Shaping a nanobody against a nitrogenase-associated protein

The target is a bacterial nitrogenase-associated protein, or possibly one domain of it.

Target sequence: MEVIIYVKPECKNNKKQVEMLQSKNHSVTEKNIFEEEWTKEKLRPFFQNQPLEKWHNPYAPRVKSGEISPKNWDEDQVLAEMIQDNYLIRRPLLQAGDRQDCGFDSDLALELMASADVDEVLVCHQAGKVCD

Starting nanobody: QVQLAETGGGLVQPGGARTLSCAASESISRMSILGWYRQAPGKPRELVAEIIGQRRLNYGDSLKGRFTISRDNAANTVNLQMNNLAPEDTALYYCNAISATGYDVGEYWGQGTQVTVSS

The predicted pose of the binder on its target:
Amino acid sequence: MEVIIYVKPECKNNKKQVEMLQSKNHSVTEKNIFEEEWTKEKLRPFFQNQPLEKWHNPYAPRVKSGEISPKNWDEDQVLAEMIQDNYLIRRPLLQAGDRQDCGFDSDLALELMASADVDEVLVCHQAGKVCD
Amino acid sequence: QVQLAETGGGLVQPGGARTLSCAASESISRMSILGWYRQAPGKPRELVAEIIGQRRLNYGDSLKGRFTISRDNAANTVNLQMNNLAPEDTALYYCNAISATGYDVGEYWGQGTQVTVSS
């Protein structure tokens, strides 16, 4: 199926993640996370299935240096800060059909890499066909 | 790098049972997907069983009930119990692991262990 993945350019792990998705016969579109015009409305669906503490990237430079401490931010502040500093966005962001998630350890990533006919199930949901 | 080594293959009589074991060089508790595949002569490699995340199990068509995958985190092994074996189960059986995060991101395969069911 078609998968959109938002990545940091030249990241070795993201490249391997793309290759794994392609090896499972997904059509992968890579997007540069730093070149997107992010809004809170565009970001929020990628995180809604994750606890708030997992929304930000703990390895972002300003977090590692101690300049900022996201652990006390509410949802609105986390999203606002991600728009201002895209390094704060936890990578990769994934979209497949109407599903969105963050992290390659997410449920969406696991389903896309599983050997079961995930593509057929997702295609049926996306195409509006009954999969009975 | 993750290295996988299968054991437990060999000759077995029809109706027999066998357990395959896969030892990993890295902790299997960190792997996103653990699985067993097989390839019979002249056929494509096919799923036998997999553990998705921590608890979700998936089996190849018509193998559920005869074959059981399990993980032993203490022994750091992934095991495949095979029951009621038939000649059509003759294949090279491969261990598979997917690491989604960390320094060892990738899909890893063992060398395979041959199971041969006599006619």
């Amino acid at each position: 199926m078609e998968v959109i993945i938002y990545v940091k350019p030249e990241c070795k792990n993201n490249k391997k993640q793309v290759e794994m998705l392609q090896s499972k016969n997904h059509s992968v579109t890579e997007k540069n996370i730093f070149e997107e015009e992010w809004t809170k409305e565009k970001l929020r669906p990628f995180f809604q299935n994750q606890p708030l503490e997992k929304w930000h990237n703990p390895y972002a430079p300003r977090v590692k240096s101690g300049e900022i401490s996201p652990k006390n931010w509410d949802e609105d502040q986390v999203l606002a800060e991600m728009i201002q500093d895209n390094y704060l966005i936890r990578r990769p962001l994934l979209q497949a059909g109407d599903r969105q998630d963050c992290g390659f350890d997410s449920d969406l990533a696991l389903e896309l890499m599983a050997s079961a006919d995930v593509d057929e199930v997702l295609v049926c949901h996306q195409a509006g066909k009954v999969c009975d | 790098q993750v290295q996988l080594a299968e054991t437990g293959g060999g000759l077995v009589q029809p109706g027999g049972a066998r357990t395959l074991s896969c030892a990993a060089s890295e902790s299997i508790s960190r792997m996103s997907i653990l699985g067993w595949y097989r390839q019979a002569p002249g056929k494509p490699r096919e799923l036998v069983a997999e553990i998705i995340g921590q608890r979700r199990l998936n089996y190849g068509d018509s193998l559920k009930g005869r074959f059981t995958i399990s993980r032993d985190n203490a022994a750091n092994t992934v095991n495949l119990q095979m029951n009621n074996l038939a000649p059509e189960d003759t294949a090279l059986y491969y261990c598979n692991a997917i690491s989604a995060t960390g320094y060892d991101v990738g899909e890893y395969w063992g060398q395979g262990t041959q199971v041969t069911v006599s006619s």

The site includes two helical stretches of the target, Asn13 to Lys24 and Leu110 to Met113, loops around Arg91, Phe104 and Ser115, and a strand from Val118 to Leu122. Numbering is sequential along each chain, not an antibody scheme. All structures and outcomes here are computed, not measured. Each variant is made from the working design, the best so far.

G102A adds a methyl group in the binder's CDR3 loop, where the Gly102 backbone hydrogen-bonds to target Asn13. The edit is predicted to make a better binder and is carried forward. Ala102 only grazes the target, but the pose shifts: binder Ile33 and Ile52 reach target Leu110, and binder Ile98 reaches target Met20. This nonpolar packing may outweigh the lost hydrogen bonds.

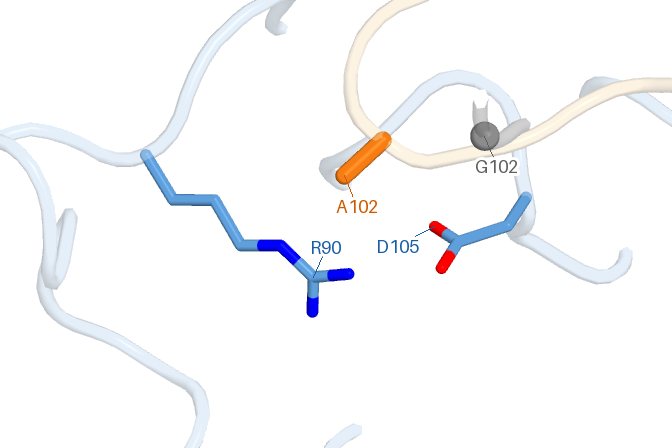
G102A, with the old binder laid onto the new pose, shows the old residue in gray, the new in orange and target Arg90 and Asp105 in blue. Dashes in these pictures mark polar contacts in a single prediction; a bond that most other predictions lack is treated as absent in the text.

I33V shortens a CDR1 side chain resting on target Leu110, Met113 and Ala114. It renders the modelled binder less sticky and is dropped. In a shifted pose, valine just brushes the first two, probably lacking the reach to fill this patch.

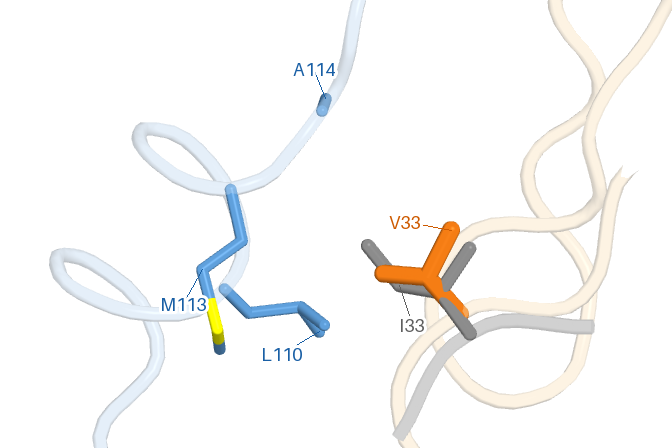
I33V is shown with target Leu110, Met113 and Ala114.

I33L revisits that patch, while D104Y replaces an aspartate that touches target Asn13 and forms a salt bridge with Lys16. Predicted binding parallels the working design, which stands. Leucine keeps all three contacts. Tyrosine loses the bridge, perhaps offset by a new hydrogen bond from binder Tyr103 to target Asn57.

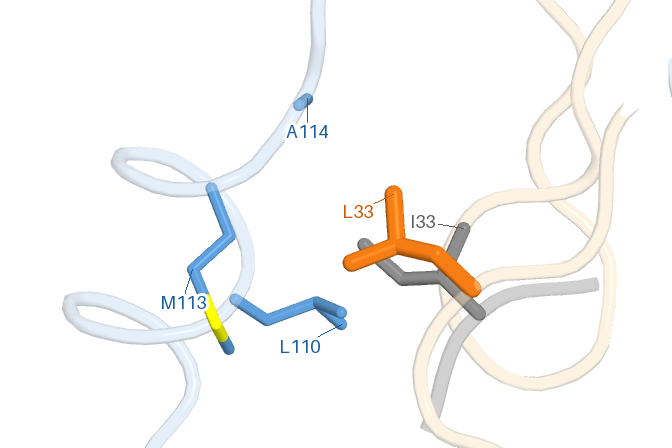
I33L is shown with target Leu110, Met113 and Ala114.

V105L enlarges a CDR3 valine nestled among target Lys16, Gln17, Met20 and Phe104. Modelled in complex, the variant seems far weaker and is discarded. Leucine keeps these neighbors, but the pose shifts and the packing gained with G102A disappears. The longer side chain may push the binder off its seat.

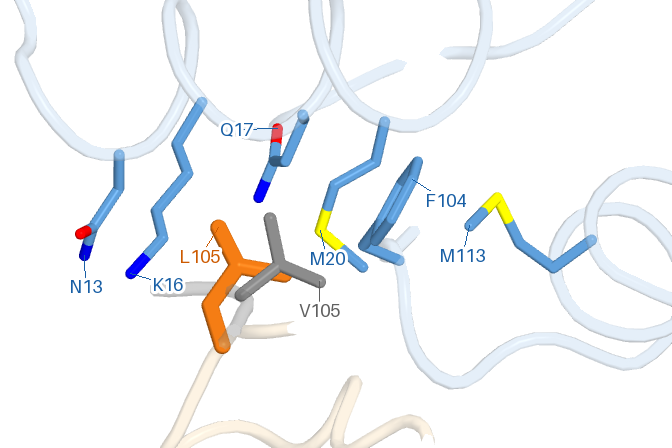
V105L is shown among target Lys16, Gln17, Met20 and Phe104.

I33F and I52M alter the CDR1 and CDR2 isoleucines that share target Leu110 and Ala114. The predicted hold loosens sharply, so both isoleucines stay. No reliable pose emerges. Crowding is plausible, but neither edit can be singled out.

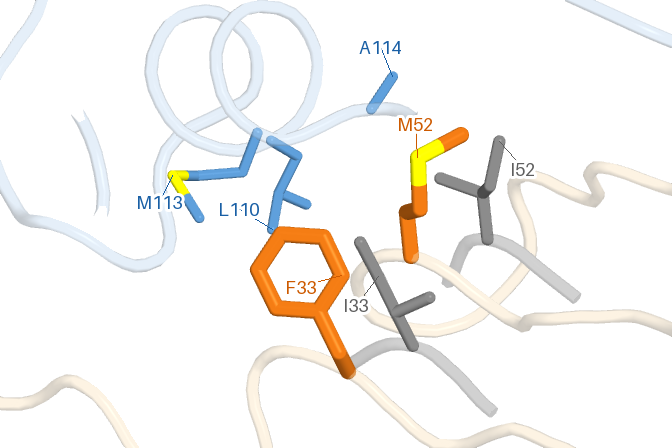
I33F and I52M are shown with target Leu110, Met113 and Ala114.

E107T removes a CDR3 glutamate that lies against target Met20 and pairs with Lys24. The binder is predicted to be about as good as before, and the edit is not kept. Threonine skims target Met20 and makes no salt bridge, suggesting that this charge pair contributes little.

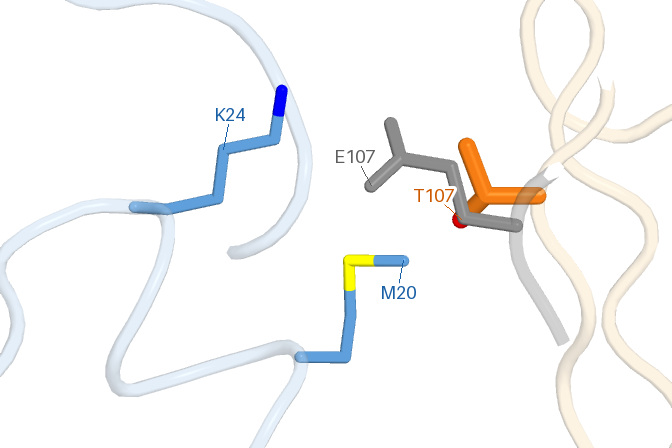
E107T is shown beside target Met20 and Lys24.

I52Y puts a ring where isoleucine meets target Leu110 and Ala114. It leaves the modelled binder about as sticky, and isoleucine stays. Tyrosine covers the same two residues in a shifted pose, so extra bulk seems tolerated but unrewarded.

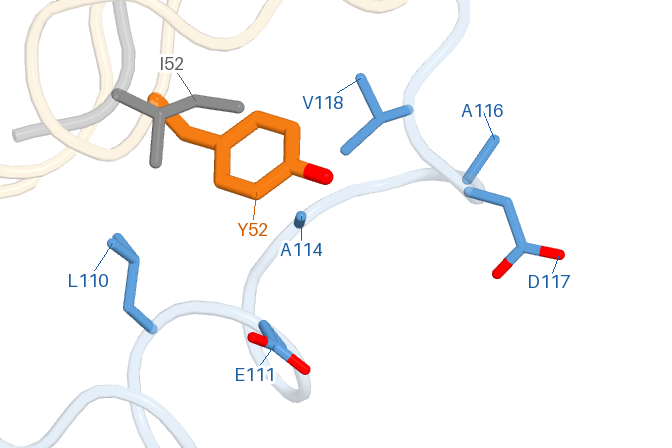
I52Y is shown near target Leu110, Glu111 and Ala114.

A100E and T101L change a CDR3 alanine set against target Phe104 and Met113, and a threonine grazing target Phe104 and Asp105. Computed binding falls far below the working design, and the pair is dropped. There is no trustworthy pose to inspect, though burying a charge against nonpolar residues could be costly.

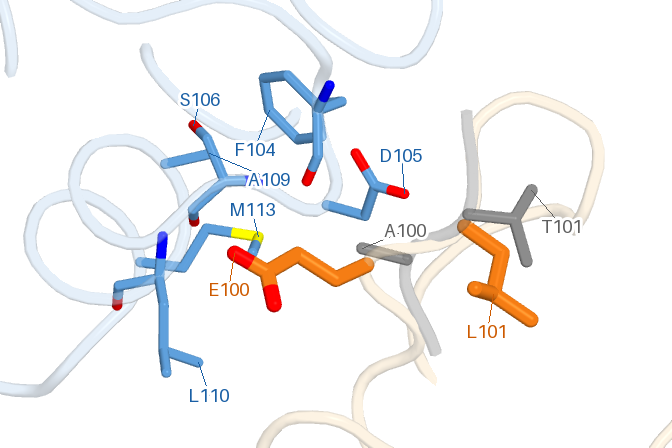
A100E and T101L, laid onto the earlier design's pose, are shown near target Phe104, Asp105 and Met113.

Y103E and G106D add two acids to CDR3. Binder Tyr103 leans on target Tyr59 and bonds through its backbone to target Asn13, while binder Gly106 scarcely reaches target Met20. The modelled variant seems stronger and becomes the working design. Glu103 keeps those contacts and adds a backbone hydrogen bond to target Gln17, and Asp106 forms a salt bridge with target Lys16, although the bridge to target Lys24 is lost. Acids plausibly suit this basic region, but the two edits are not separated here.

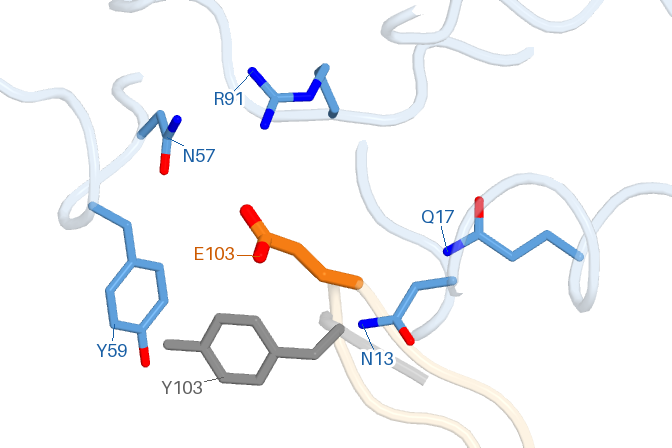
Y103E is shown with target Asn13, Gln17, Tyr59 and Arg91.

A102L and D106Q replace an alanine now bonded backbone to backbone with target Phe104, and the aspartate paired with target Lys16. The predicted hold loosens, and neither is kept. Leucine retains the bond and adds contact with target Pro58 and Arg90, while glutamine gives up the salt bridge. Lost charge is a likely cause, though leucine's bulk may also matter.

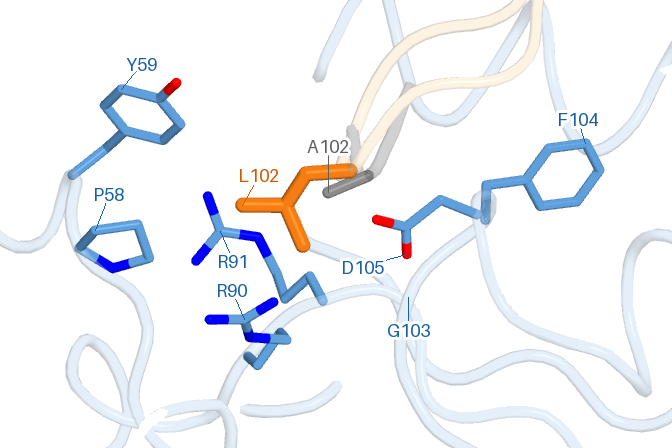
A102L is shown with target Pro58, Arg90 and Phe104.

E103A trims the glutamate that touches target Tyr59 and bonds to target Asn13 and Gln17. Binding is predicted to be essentially unchanged, and glutamate stays. Alanine loses the ring contact but keeps both hydrogen bonds, which use the backbone. The acid here seems dispensable, hinting that the earlier gain came from binder Asp106 or from removing the tyrosine.

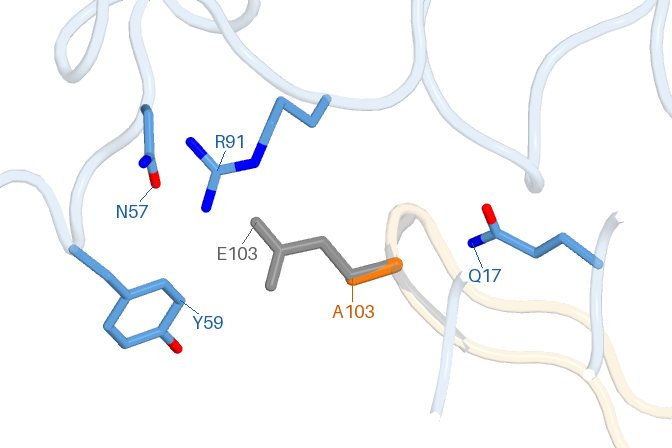
E103A is shown near target Gln17, Tyr59 and Arg91.

L57R changes a CDR2 leucine whose backbone pairs with target Val121, and I98Q a CDR3 isoleucine resting on target Met20. Together they render the modelled binder much less sticky and are discarded. The pose shifts, arginine finds no steady partner, and glutamine makes only glancing contact. Disturbed strand pairing and lost nonpolar packing could both contribute.

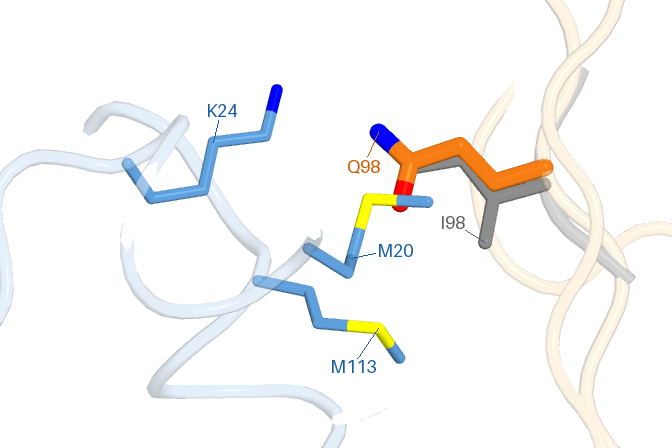
I98Q is shown with target Met20, Lys24 and Met113.

Y59K replaces the binder's CDR2 tyrosine, which covers target Val121 and pairs with the backbone of target Asp119. V105I enlarges the valine beside target Met20 and Phe104. Predicted binding greatly underperforms the working design, which stands. Lysine loses both strand contacts, while isoleucine also reaches target Met113 in a shifted pose. Either edit may be responsible, though V105L already suggests limited room.

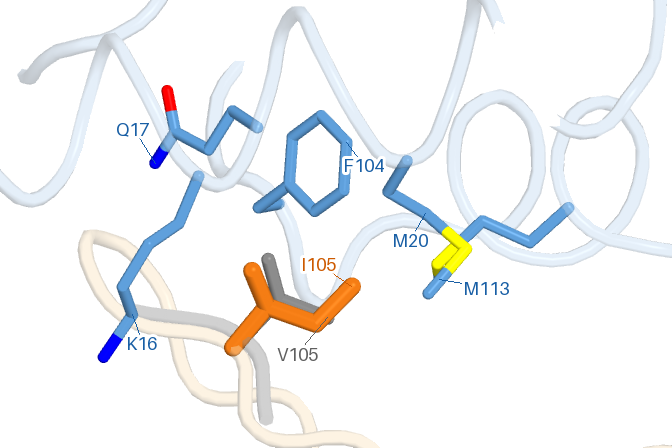
V105I is shown among target Lys16, Gln17, Met20, Phe104 and Met113.

L57K and A100H alter the leucine paired with target Val121 and the alanine against target Phe104. The modelled variant seems far weaker and is dropped. Without a dependable pose, contacts cannot explain the result, although histidine may be too large for alanine's place.

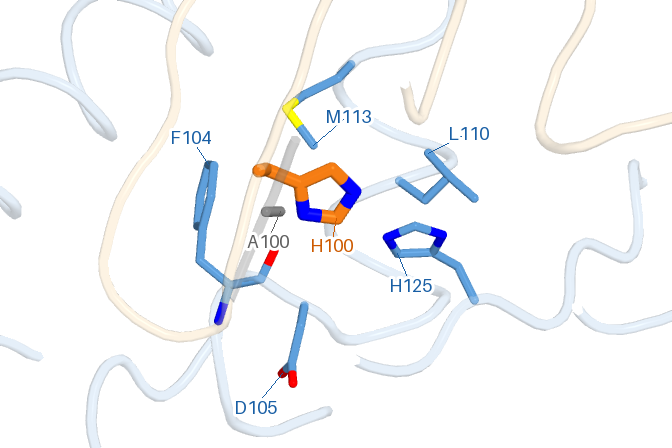
A100H is shown near target Phe104, Leu110 and Met113.

I52V shortens the isoleucine on target Leu110 and Ala114, and D104Q neutralizes the aspartate that touches target Asn13 and pairs with Lys16. The predicted hold tightens, and both are carried forward. Valine keeps its contacts, while glutamine only brushes target Asn13 and Gln17. Elsewhere, binder Tyr37 gains a hydrogen bond to target Lys24, and binder Glu103 a salt bridge to target Arg91. These indirect gains may explain the result, but neither edit earns sole credit.

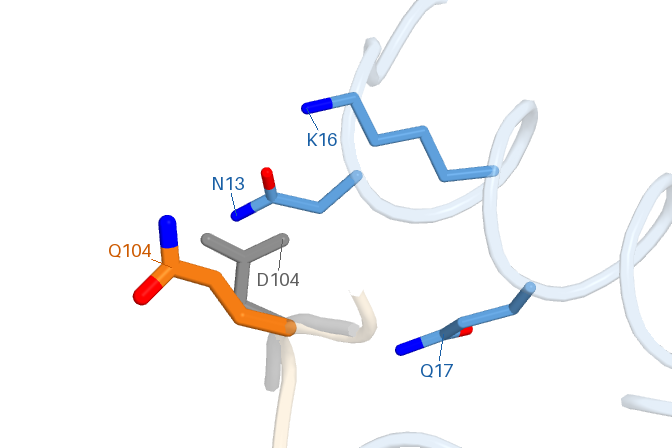
D104Q is shown with target Asn13, Lys16 and Gln17.

I98F puts an aromatic ring where isoleucine meets target Met20. It is predicted to make a far poorer binder and is rejected. Phenylalanine touches more, adding target Lys24 and Met113, but binder Arg55 loses its backbone bond to target Val123, and binder Arg56 its salt bridge to target Glu120. The local gain apparently comes at the strand's expense.

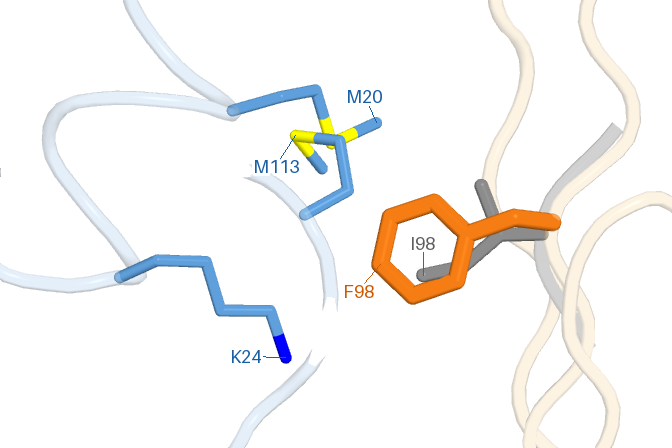
I98F is shown with target Met20, Lys24 and Met113.

The best design overall carries I52V, G102A, Y103E, D104Q and G106D, and is predicted to bind far better than the start.

Final sequence: QVQLAETGGGLVQPGGARTLSCAASESISRMSILGWYRQAPGKPRELVAEIVGQRRLNYGDSLKGRFTISRDNAANTVNLQMNNLAPEDTALYYCNAISATAEQVDEYWGQGTQVTVSS

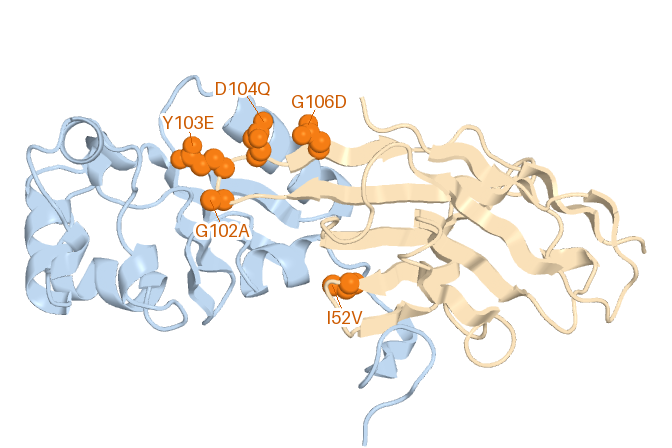
The final complex shows the target in pale blue, the binder in pale orange and the changed side chains as orange spheres.

The predictions favor a binder whose CDR2 pairs with the target strand through the backbones of Arg55, Leu57 and Tyr59, with binder Arg56 meeting target Glu111 and Glu120, and binder Tyr37 and Glu50 bonding to target Ser115. The target's nonpolar surface suits moderate side chains: isoleucine or leucine at binder position 33, isoleucine at 98, and valine at 105 and at the more tolerant 52. Alanine is favored at 100 and 102, beside target Phe104, as is an acid at 106 facing target Lys16. Charges at binder positions 103, 104 and 107 seem optional. The predictions argue against shortening 33, enlarging 98 or 105, and, on evidence from paired edits only, adding bulk at 100 or positive charge at 57 or 59.